Interviewer: The target is a peptidase from Nocardioidaceae: MRGPAVLPAVPGRPELPTGRERFDDLALGIVTEIDSRWQDRLGLVEYAVEDTPQIPDDWTSGTVPLSSLVRGSGATPTRLVLFRRPIEHRCETRTDLEAMVLTIVVEQVAELLGIEAEDVDPRYDTGD

The starting nanobody, numbered sequentially along its chain, is: QVQLVESGGGLVQAGGSLRLSCAASGLIDDILTMAWFRRAPGKEREFVAAILTLNGRTYYADSVKGRFTISRDHAKNTVSLQMNSLRPEDTAVYYCAATEKWLPSIAGLEKIYYYWGQGTRVTVSA

In silico complex, binder last:
Amino acid sequence: MRGPAVLPAVPGRPELPTGRERFDDLALGIVTEIDSRWQDRLGLVEYAVEDTPQIPDDWTSGTVPLSSLVRGSGATPTRLVLFRRPIEHRCETRTDLEAMVLTIVVEQVAELLGIEAEDVDPRYDTGD
Amino acid sequence: QVQLVESGGGLVQAGGSLRLSCAASGLIDDILTMAWFRRAPGKEREFVAAILTLNGRTYYADSVKGRFTISRDHAKNTVSLQMNSLRPEDTAVYYCAATEKWLPSIAGLEKIYYYWGQGTRVTVSA
């Protein structure tokens, strides 16, 4: 991933991945692994990462969503979006961030498949 | 903006059982981790158990594993600690704690819990 690292980035020196790039890589790894496992039943699902949800100024909920799942209809594919900043804001460590992204993706895929979350991925529910 | 009130403490003989409750009120929708800590006389406050609200995972201090069970009412207003096979060393004031952080790897770190109850006393006699 890294070669010699320099801040700020200059020509001819490799750049360290940004926080956004690291989140995207983490999310891509999790999504790819789960989607490939279930693609026969899921069909085509569009996965995306956005920095923040599109929230109207008159939003009345006390919480900012961590993800969005919109089932497809007709020619529109199902779309699962992870909201990076809200997710990162709730985590103190990289390990917790990875576990939160996994939890969100597994629960959304479980909903799409109509099965239990622990049946989607064996890494789910790793507490005591 | 989140208020926590513990109840259920009391005097119990060793080997007995007791169930603690923590009632949460206020802006509780953002709470992602709830926990119990305890302070024995003359000692520092220590982690007992935690529960994560997103998926219900639970974590326990080694000293209480297999004897204590943390649970959450599906209405999300109350967290409980079922304490079985109590020992005199379980004597302490028990505190409910909560945070907006999701903490599967560091649930035992006291400093990241923002909201605290005033505690309920548990005494386990020999």
């Amino acid at each position: 991933m890294r070669g010699p690292a320099v801040l700020p980035a200059v020509p001819g020196r490799p750049e360290l991945p940004t926080g956004r790039e690291r989140f995207d890589d983490l999310a891509l790894g999790i999504v790819t692994e789960i989607d490939s496992r279930w693609q026969d039943r899921l069909g085509l699902v569009e996965y995306a990462v956005e920095d923040t949800p599109q929230i109207p100024d008159d939003w009345t909920s006390g919480t900012v969503p961590l993800s969005s799942l919109v089932r497809g209809s007709g020619a529109t594919p199902t779309r699962l979006v992870l909201f990076r900043r809200p997710i990162e804001h709730r985590c103190e460590t990289r390990t917790d961030l990875e576990a939160m992204v996994l939890t969100i993706v597994v629960e959304q895929v479980a909903e799409l498949l109509g099965i239990e979350a622990e049946d989607v991925d064996p890494r789910y529910d790793t507490g005591d | 903006q989140v208020q926590l009130v513990e109840s259920g403490g009391g005097l119990v003989q060793a080997g007995g059982s007791l169930r603690l409750s923590c009632a949460a009120s206020g802006l509780i929708d953002d709470i992602l981790t709830m926990a119990w800590f305890r302070r024995a006389p003359g000692k520092e406050r220590e982690f007992v158990a935690a529960i994560l609200t997103l998926n219900g995972r639970t974590y326990y201090a080694d000293s209480v594993k297999g004897r204590f069970t943390i649970s959450r009412d599906h209405a999300k207003n109350t967290v409980s600690l079922q304490m079985n096979s109590l020992r005199p060393e379980d004597t302490a004031v028990y505190y409910c704690a909560a945070t907006e952080k999701w903490l599967p790897s560091i649930a035992g770190l006291e400093k990241i819990y923002y909201y605290w109850g005033q505690g309920t006393r548990v005494t386990v006699s020999a």

Designer: All structures and binding changes here are computed, and none is confirmed by measurement.

Interviewer: The first round puts L54E and E100Y into the binder. Do they make the association less stable?

Designer: Yes, it is predicted to be less stable. In the starting design, Leu54 in CDR2 grazes the target's Met100 and Glu107, while Glu100 in CDR3 hydrogen-bonds through its backbone to target Arg90. The variant cannot be placed reliably, so repulsion between the new Glu54 and target Glu107 is only a possibility. The starting design remains the parent sequence.

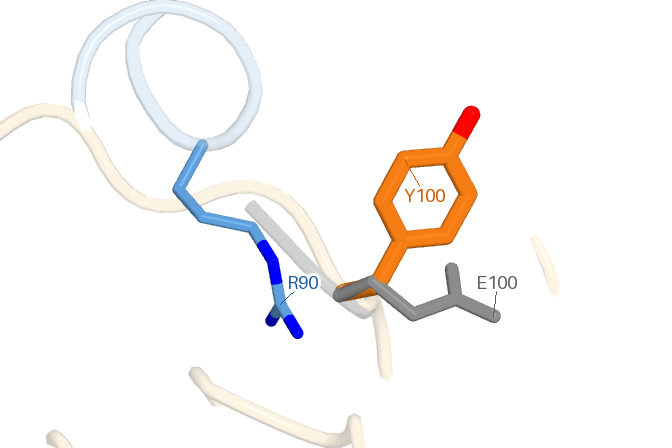
E100Y is overlaid on the parent's pose near target Arg90, with the old side chain gray, the new one orange and the target blue. Dashes in these pictures mark polar contacts in a single prediction; only those that persist from model to model count as bonds in the text.

Interviewer: What do you predict for complex formation with L54V and L103T?

Designer: It is predicted to be disfavoured, so neither stays. Valine shortens the binder's Leu54, which only just reaches the target, and threonine replaces a CDR3 leucine resting against target Glu92. With no dependable model of this complex, the cause stays open.

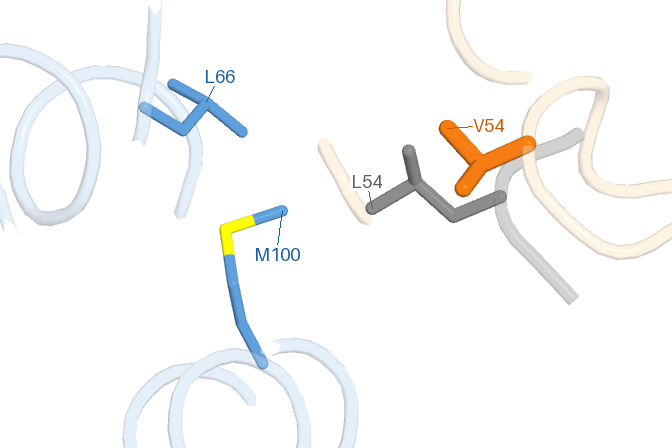
L54V is shown with target Leu66 and Met100.

Interviewer: Should W102R with I106K be avoided?

Designer: Yes, predicted binding drops. The binder's Trp102 lies against target Ala99 and Met100, and its Ile106 against target Glu92 and Thr93. Both CDR3 residues become charged, which may sacrifice nonpolar packing, although the variant's position is uncertain.

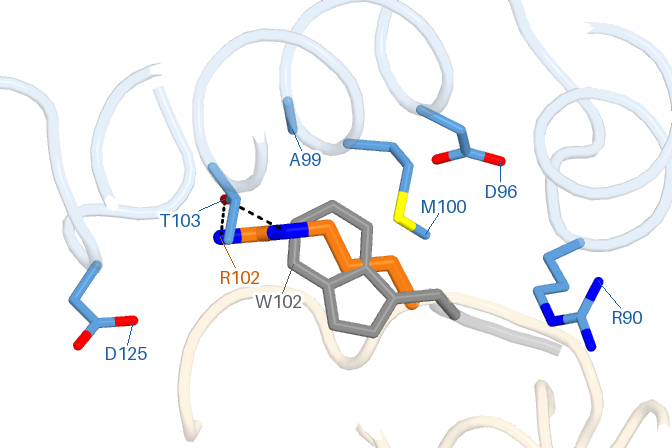
W102R is shown with target Arg90, Asp96, Ala99 and Met100.

Interviewer: Do D30L and L103G destabilize the association?

Designer: No, it is predicted to become far more stable, and this becomes the parent sequence. In CDR1, Leu30 gives up aspartate's salt bridge to target Arg90, keeps the backbone hydrogen bond, and settles against target Thr63. Gly103 loses leucine's contact with target Glu92 and merely brushes Asp96. The binder's Pro104 now meets target Ala99, while contacts with target Thr93 and Thr95 are lost. Glycine may let CDR3 sit better, but either mutation could account for the gain.

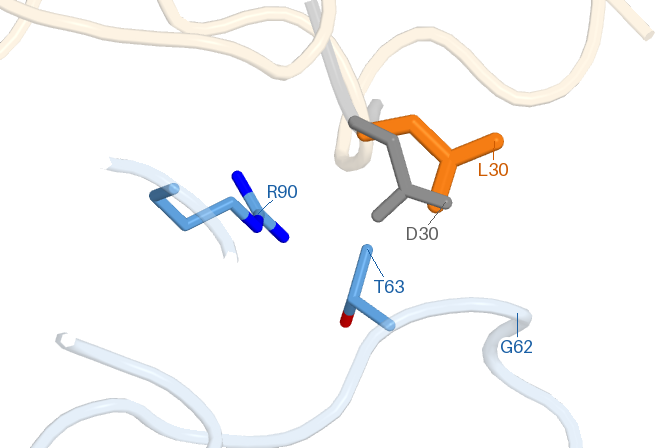
D30L is shown with target Gly62, Thr63 and Arg90.

Interviewer: How do T58Y and P104Y affect complex formation?

Designer: It is predicted to be disfavoured, and the parent sequence stands. Thr58 in CDR2 shares a backbone hydrogen bond with target Asp128, whereas Tyr58 finds no lasting partner. Tyr104 still touches target Ala99 and adds a backbone bond to Asp96, but the binder's Tyr60 and Ser105 lose bonds to target Asp128 and Thr93. The bulky rings may displace their neighbours.

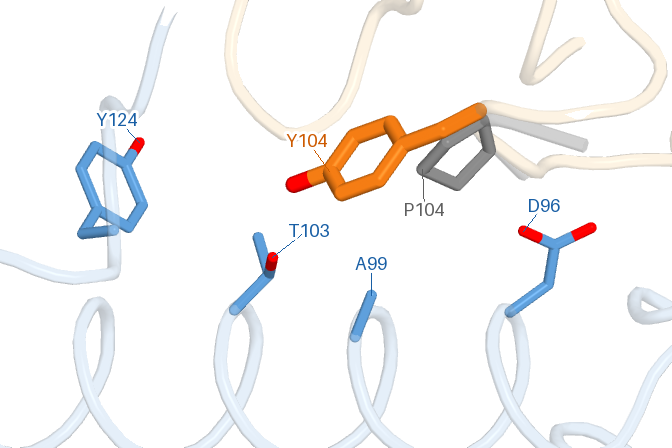
P104Y is shown with target Asp96, Ala99, Thr103 and Tyr124.

Interviewer: Is K101Y with P104S a pair to avoid?

Designer: Yes, predicted binding drops sharply. The binder's Lys101 forms a salt bridge with target Glu92 and a hydrogen bond to the backbone of His89. Tyrosine removes that charge, and serine removes the proline ring lying on target Ala99. Either could matter, but no trustworthy arrangement emerges for this variant.

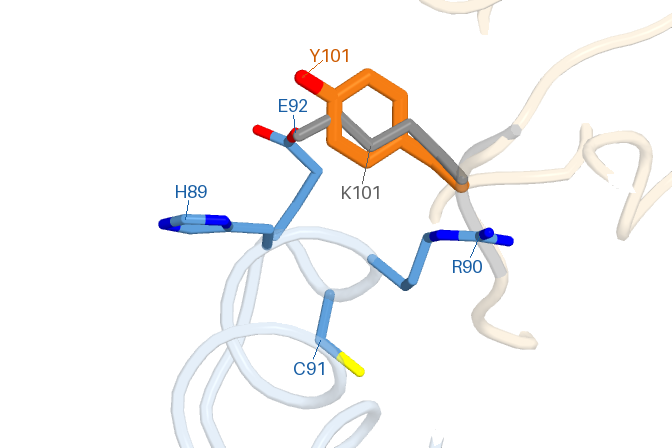
K101Y is overlaid on the parent's pose beside target His89, Arg90, Cys91 and Glu92.

Interviewer: Do R57L and K101R make the association less stable?

Designer: Yes, far less stable in the prediction. Leu57 in CDR2 lies along the target's Asp125 to Gly127 but lacks arginine's hydrogen bond to the Thr126 backbone. Arg101 retains the links to target His89 and Glu92, yet loses lysine's close packing against Arg90 and Glu92. Keeping a charge, then, need not preserve the fit, though the two mutations' effects cannot be separated.

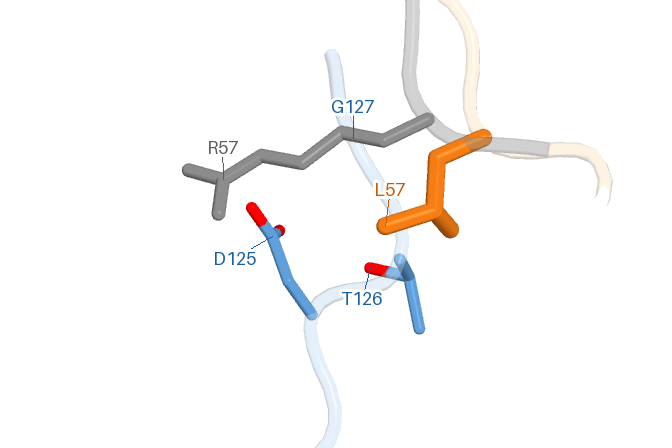
R57L is shown with target Asp125, Thr126 and Gly127.

Interviewer: What is the outlook for complex formation with T58Q and W102A?

Designer: It is predicted to be strongly disfavoured. Gln58 keeps the backbone bond to target Asp128 and adds one to Thr126. Ala102 keeps its backbone bond to target Arg90 but no longer covers Ala99 and Met100, and the binder's Leu54 shifts from target Met100 to Thr103. Uncovering that nonpolar patch is a plausible cause.

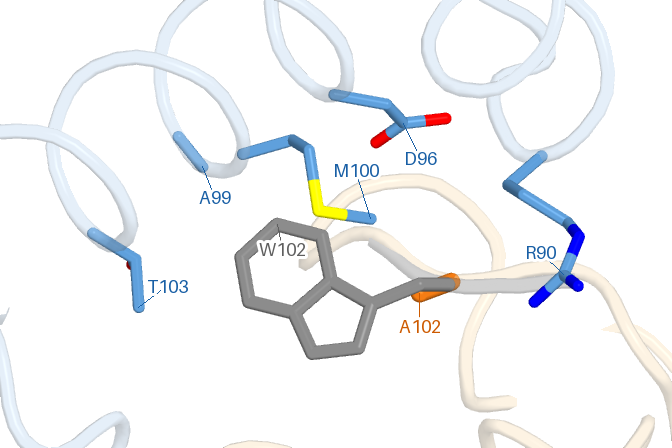
W102A is shown with target Arg90, Asp96, Ala99, Met100 and Thr103.

Interviewer: Should G56R with I112A be avoided?

Designer: No, the pair boosts predicted binding, and both join the parent sequence. Neither binder position, 56 in CDR2 or 112 in CDR3, holds a persistent contact with the target before or after, so the contacts do not explain the gain.

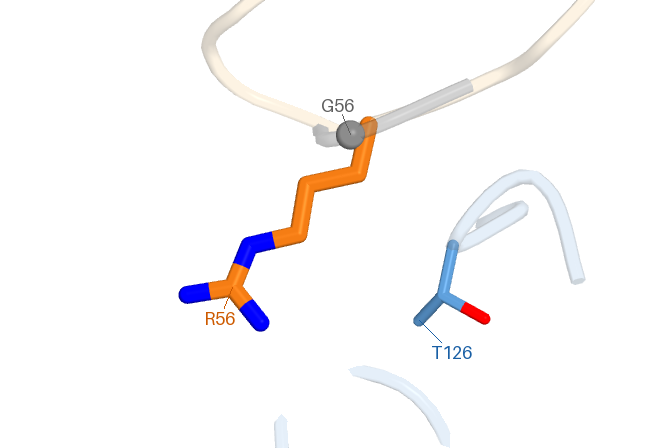
G56R is shown with target Thr126.

Interviewer: Does the association lose stability with W102F and S105R?

Designer: Yes, the predicted loss is large. Phenylalanine offers less surface than tryptophan for target Ala99 and Met100. The binder's Ser105 hydrogen-bonds to target Asp96 through both backbone and side chain, and arginine may be too long for that spot despite its complementary charge. Both ideas are tentative, because the variant's placement is unresolved.

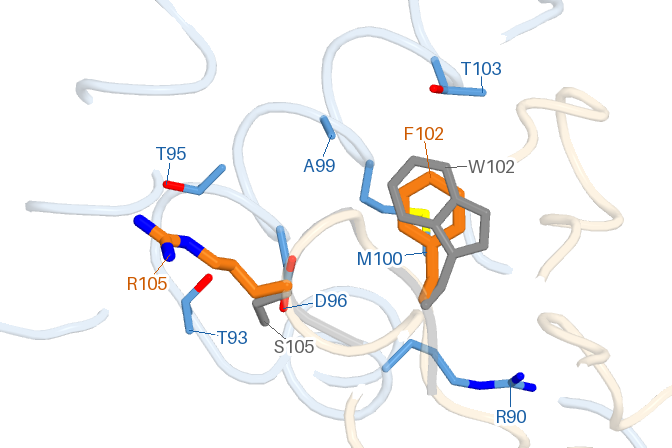
W102F and S105R are shown with target Arg90, Thr93, Asp96, Ala99 and Met100.

Interviewer: Predict the effect of L54W and P104A on complex formation.

Designer: It is expected to be strongly disfavoured. Trp54 keeps leucine's contact with target Met100 and extends to Thr103 and Ile104. Ala104 makes a backbone bond to target Asp96 but loses proline's packing on Asp96 and Ala99. Proline's fit or rigidity may matter more than the added surface, or the tryptophan may itself fit poorly.

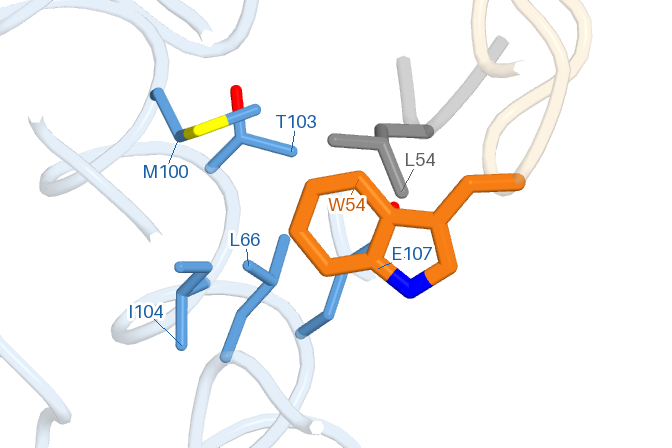
L54W is shown with target Leu66, Met100, Thr103, Ile104 and Glu107.

Interviewer: This round applies K101Y and P104S to the current parent sequence. Should they be avoided here?

Designer: Yes, computed binding again falls steeply. This time the complex can be modelled. Tyr101 rests against target Arg90 and Glu92, without the salt bridge or the bond to His89. Ser104 hydrogen-bonds to target Asp96 but gives up proline's packing. The new bonds apparently do not make up for those losses.

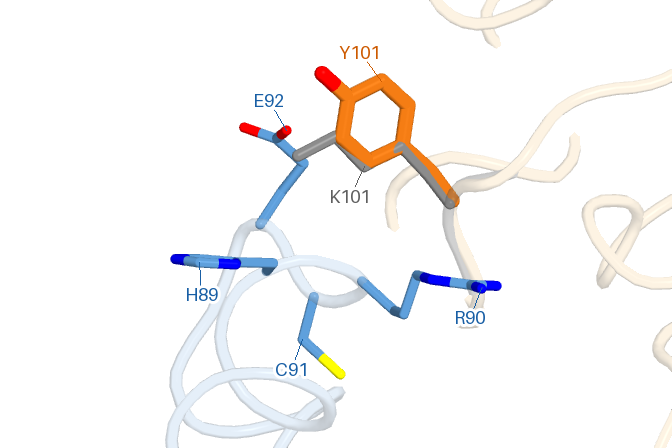
K101Y is shown with target His89, Arg90, Cys91 and Glu92.

Interviewer: Do R56G and G103F make the association less stable?

Designer: Yes, it is predicted to be much less stable. The binder's Arg56 has no steady partner to lose, and its Gly103 only skims target Asp96. A phenyl ring could crowd CDR3, but the variant has no reliable bound structure, and reverting position 56 may also contribute.

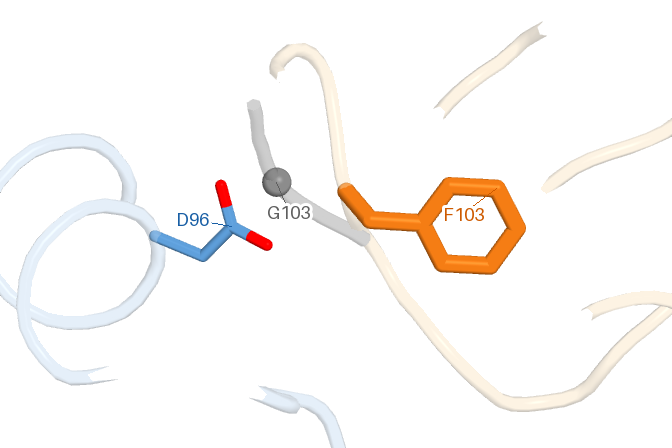
G103F is shown with target Asp96.

Interviewer: How does complex formation fare with E100D and I106R?

Designer: It is predicted to be disfavoured. Asp100 preserves the backbone bond to target Arg90. Where isoleucine simply leans on target Glu92, Arg106 adds a salt bridge and also reaches Thr93. Other contacts appear too, but the binder's Lys101 loses its own bridge to target Glu92, and Pro104 comes off target Asp96. The arginine may be competing with the lysine for the same acid.

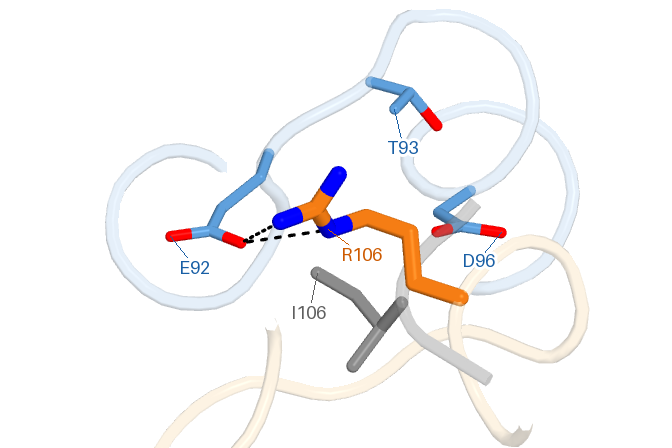
I106R is shown with target Glu92, Thr93 and Asp96.

Interviewer: Should a designer steer clear of L54A with R56S?

Designer: Yes, predicted binding drops a long way. Ala54 cannot reach target Met100 as leucine does, and the binder's Asn55 loses contact with target Tyr124. Ser56, like the arginine, has no lasting contact. Reduced CDR2 packing is a reasonable explanation, though position 56 could act indirectly.

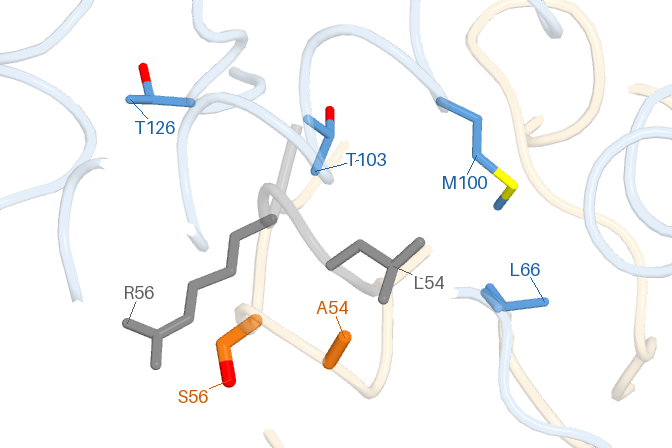
L54A and R56S are shown with target Leu66, Met100, Thr103 and Thr126.

Interviewer: Which design comes out best overall?

Designer: The one carrying D30L, G56R, L103G and I112A. It is predicted to bind far better than the start, with moderate confidence in the modelled interface.

Its sequence is: QVQLVESGGGLVQAGGSLRLSCAASGLIDLILTMAWFRRAPGKEREFVAAILTLNRRTYYADSVKGRFTISRDHAKNTVSLQMNSLRPEDTAVYYCAATEKWGPSIAGLEKAYYYWGQGTRVTVSA

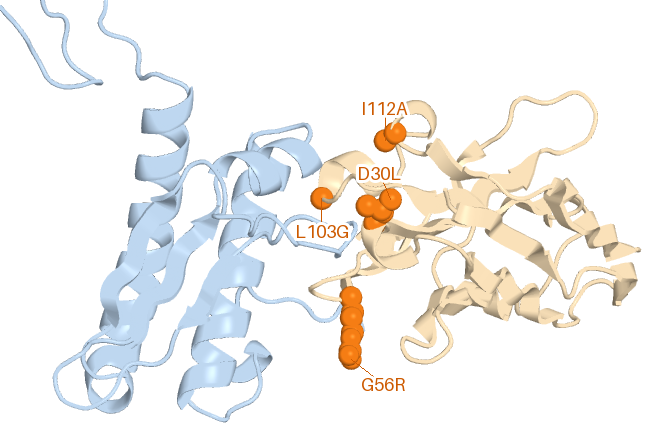
The final complex is shown with the target pale blue, the binder pale orange and the side chains changed by D30L, G56R, L103G and I112A as orange spheres.

Interviewer: So what does this target want from a binder?

Designer: The predictions favour a CDR3 fitted closely to the target's stretch from His89 to Met100. That means lysine at binder position 101 for target Glu92 and His89, a large aromatic at 102 for Ala99 and Met100, proline at 104 against Asp96 and Ala99, a small hydrogen-bonding serine at 105 for Asp96, and a nonpolar isoleucine at 106 beside Glu92. The backbones of binder residues 30, 100 and 102 hold target Arg90. In CDR2, Leu54 supplies a medium-sized nonpolar contact with target Met100, and Arg57 pairs with target Asp125.

The predictions also favour the binder's Leu30 with Gly103, and Arg56 with Ala112. Because the mutations come in pairs, each single-position preference is an inference. The changes to avoid are shrinking Trp102, replacing Lys101, Pro104 or Leu54, and adding bulk or charge that wins new contacts at the expense of existing ones.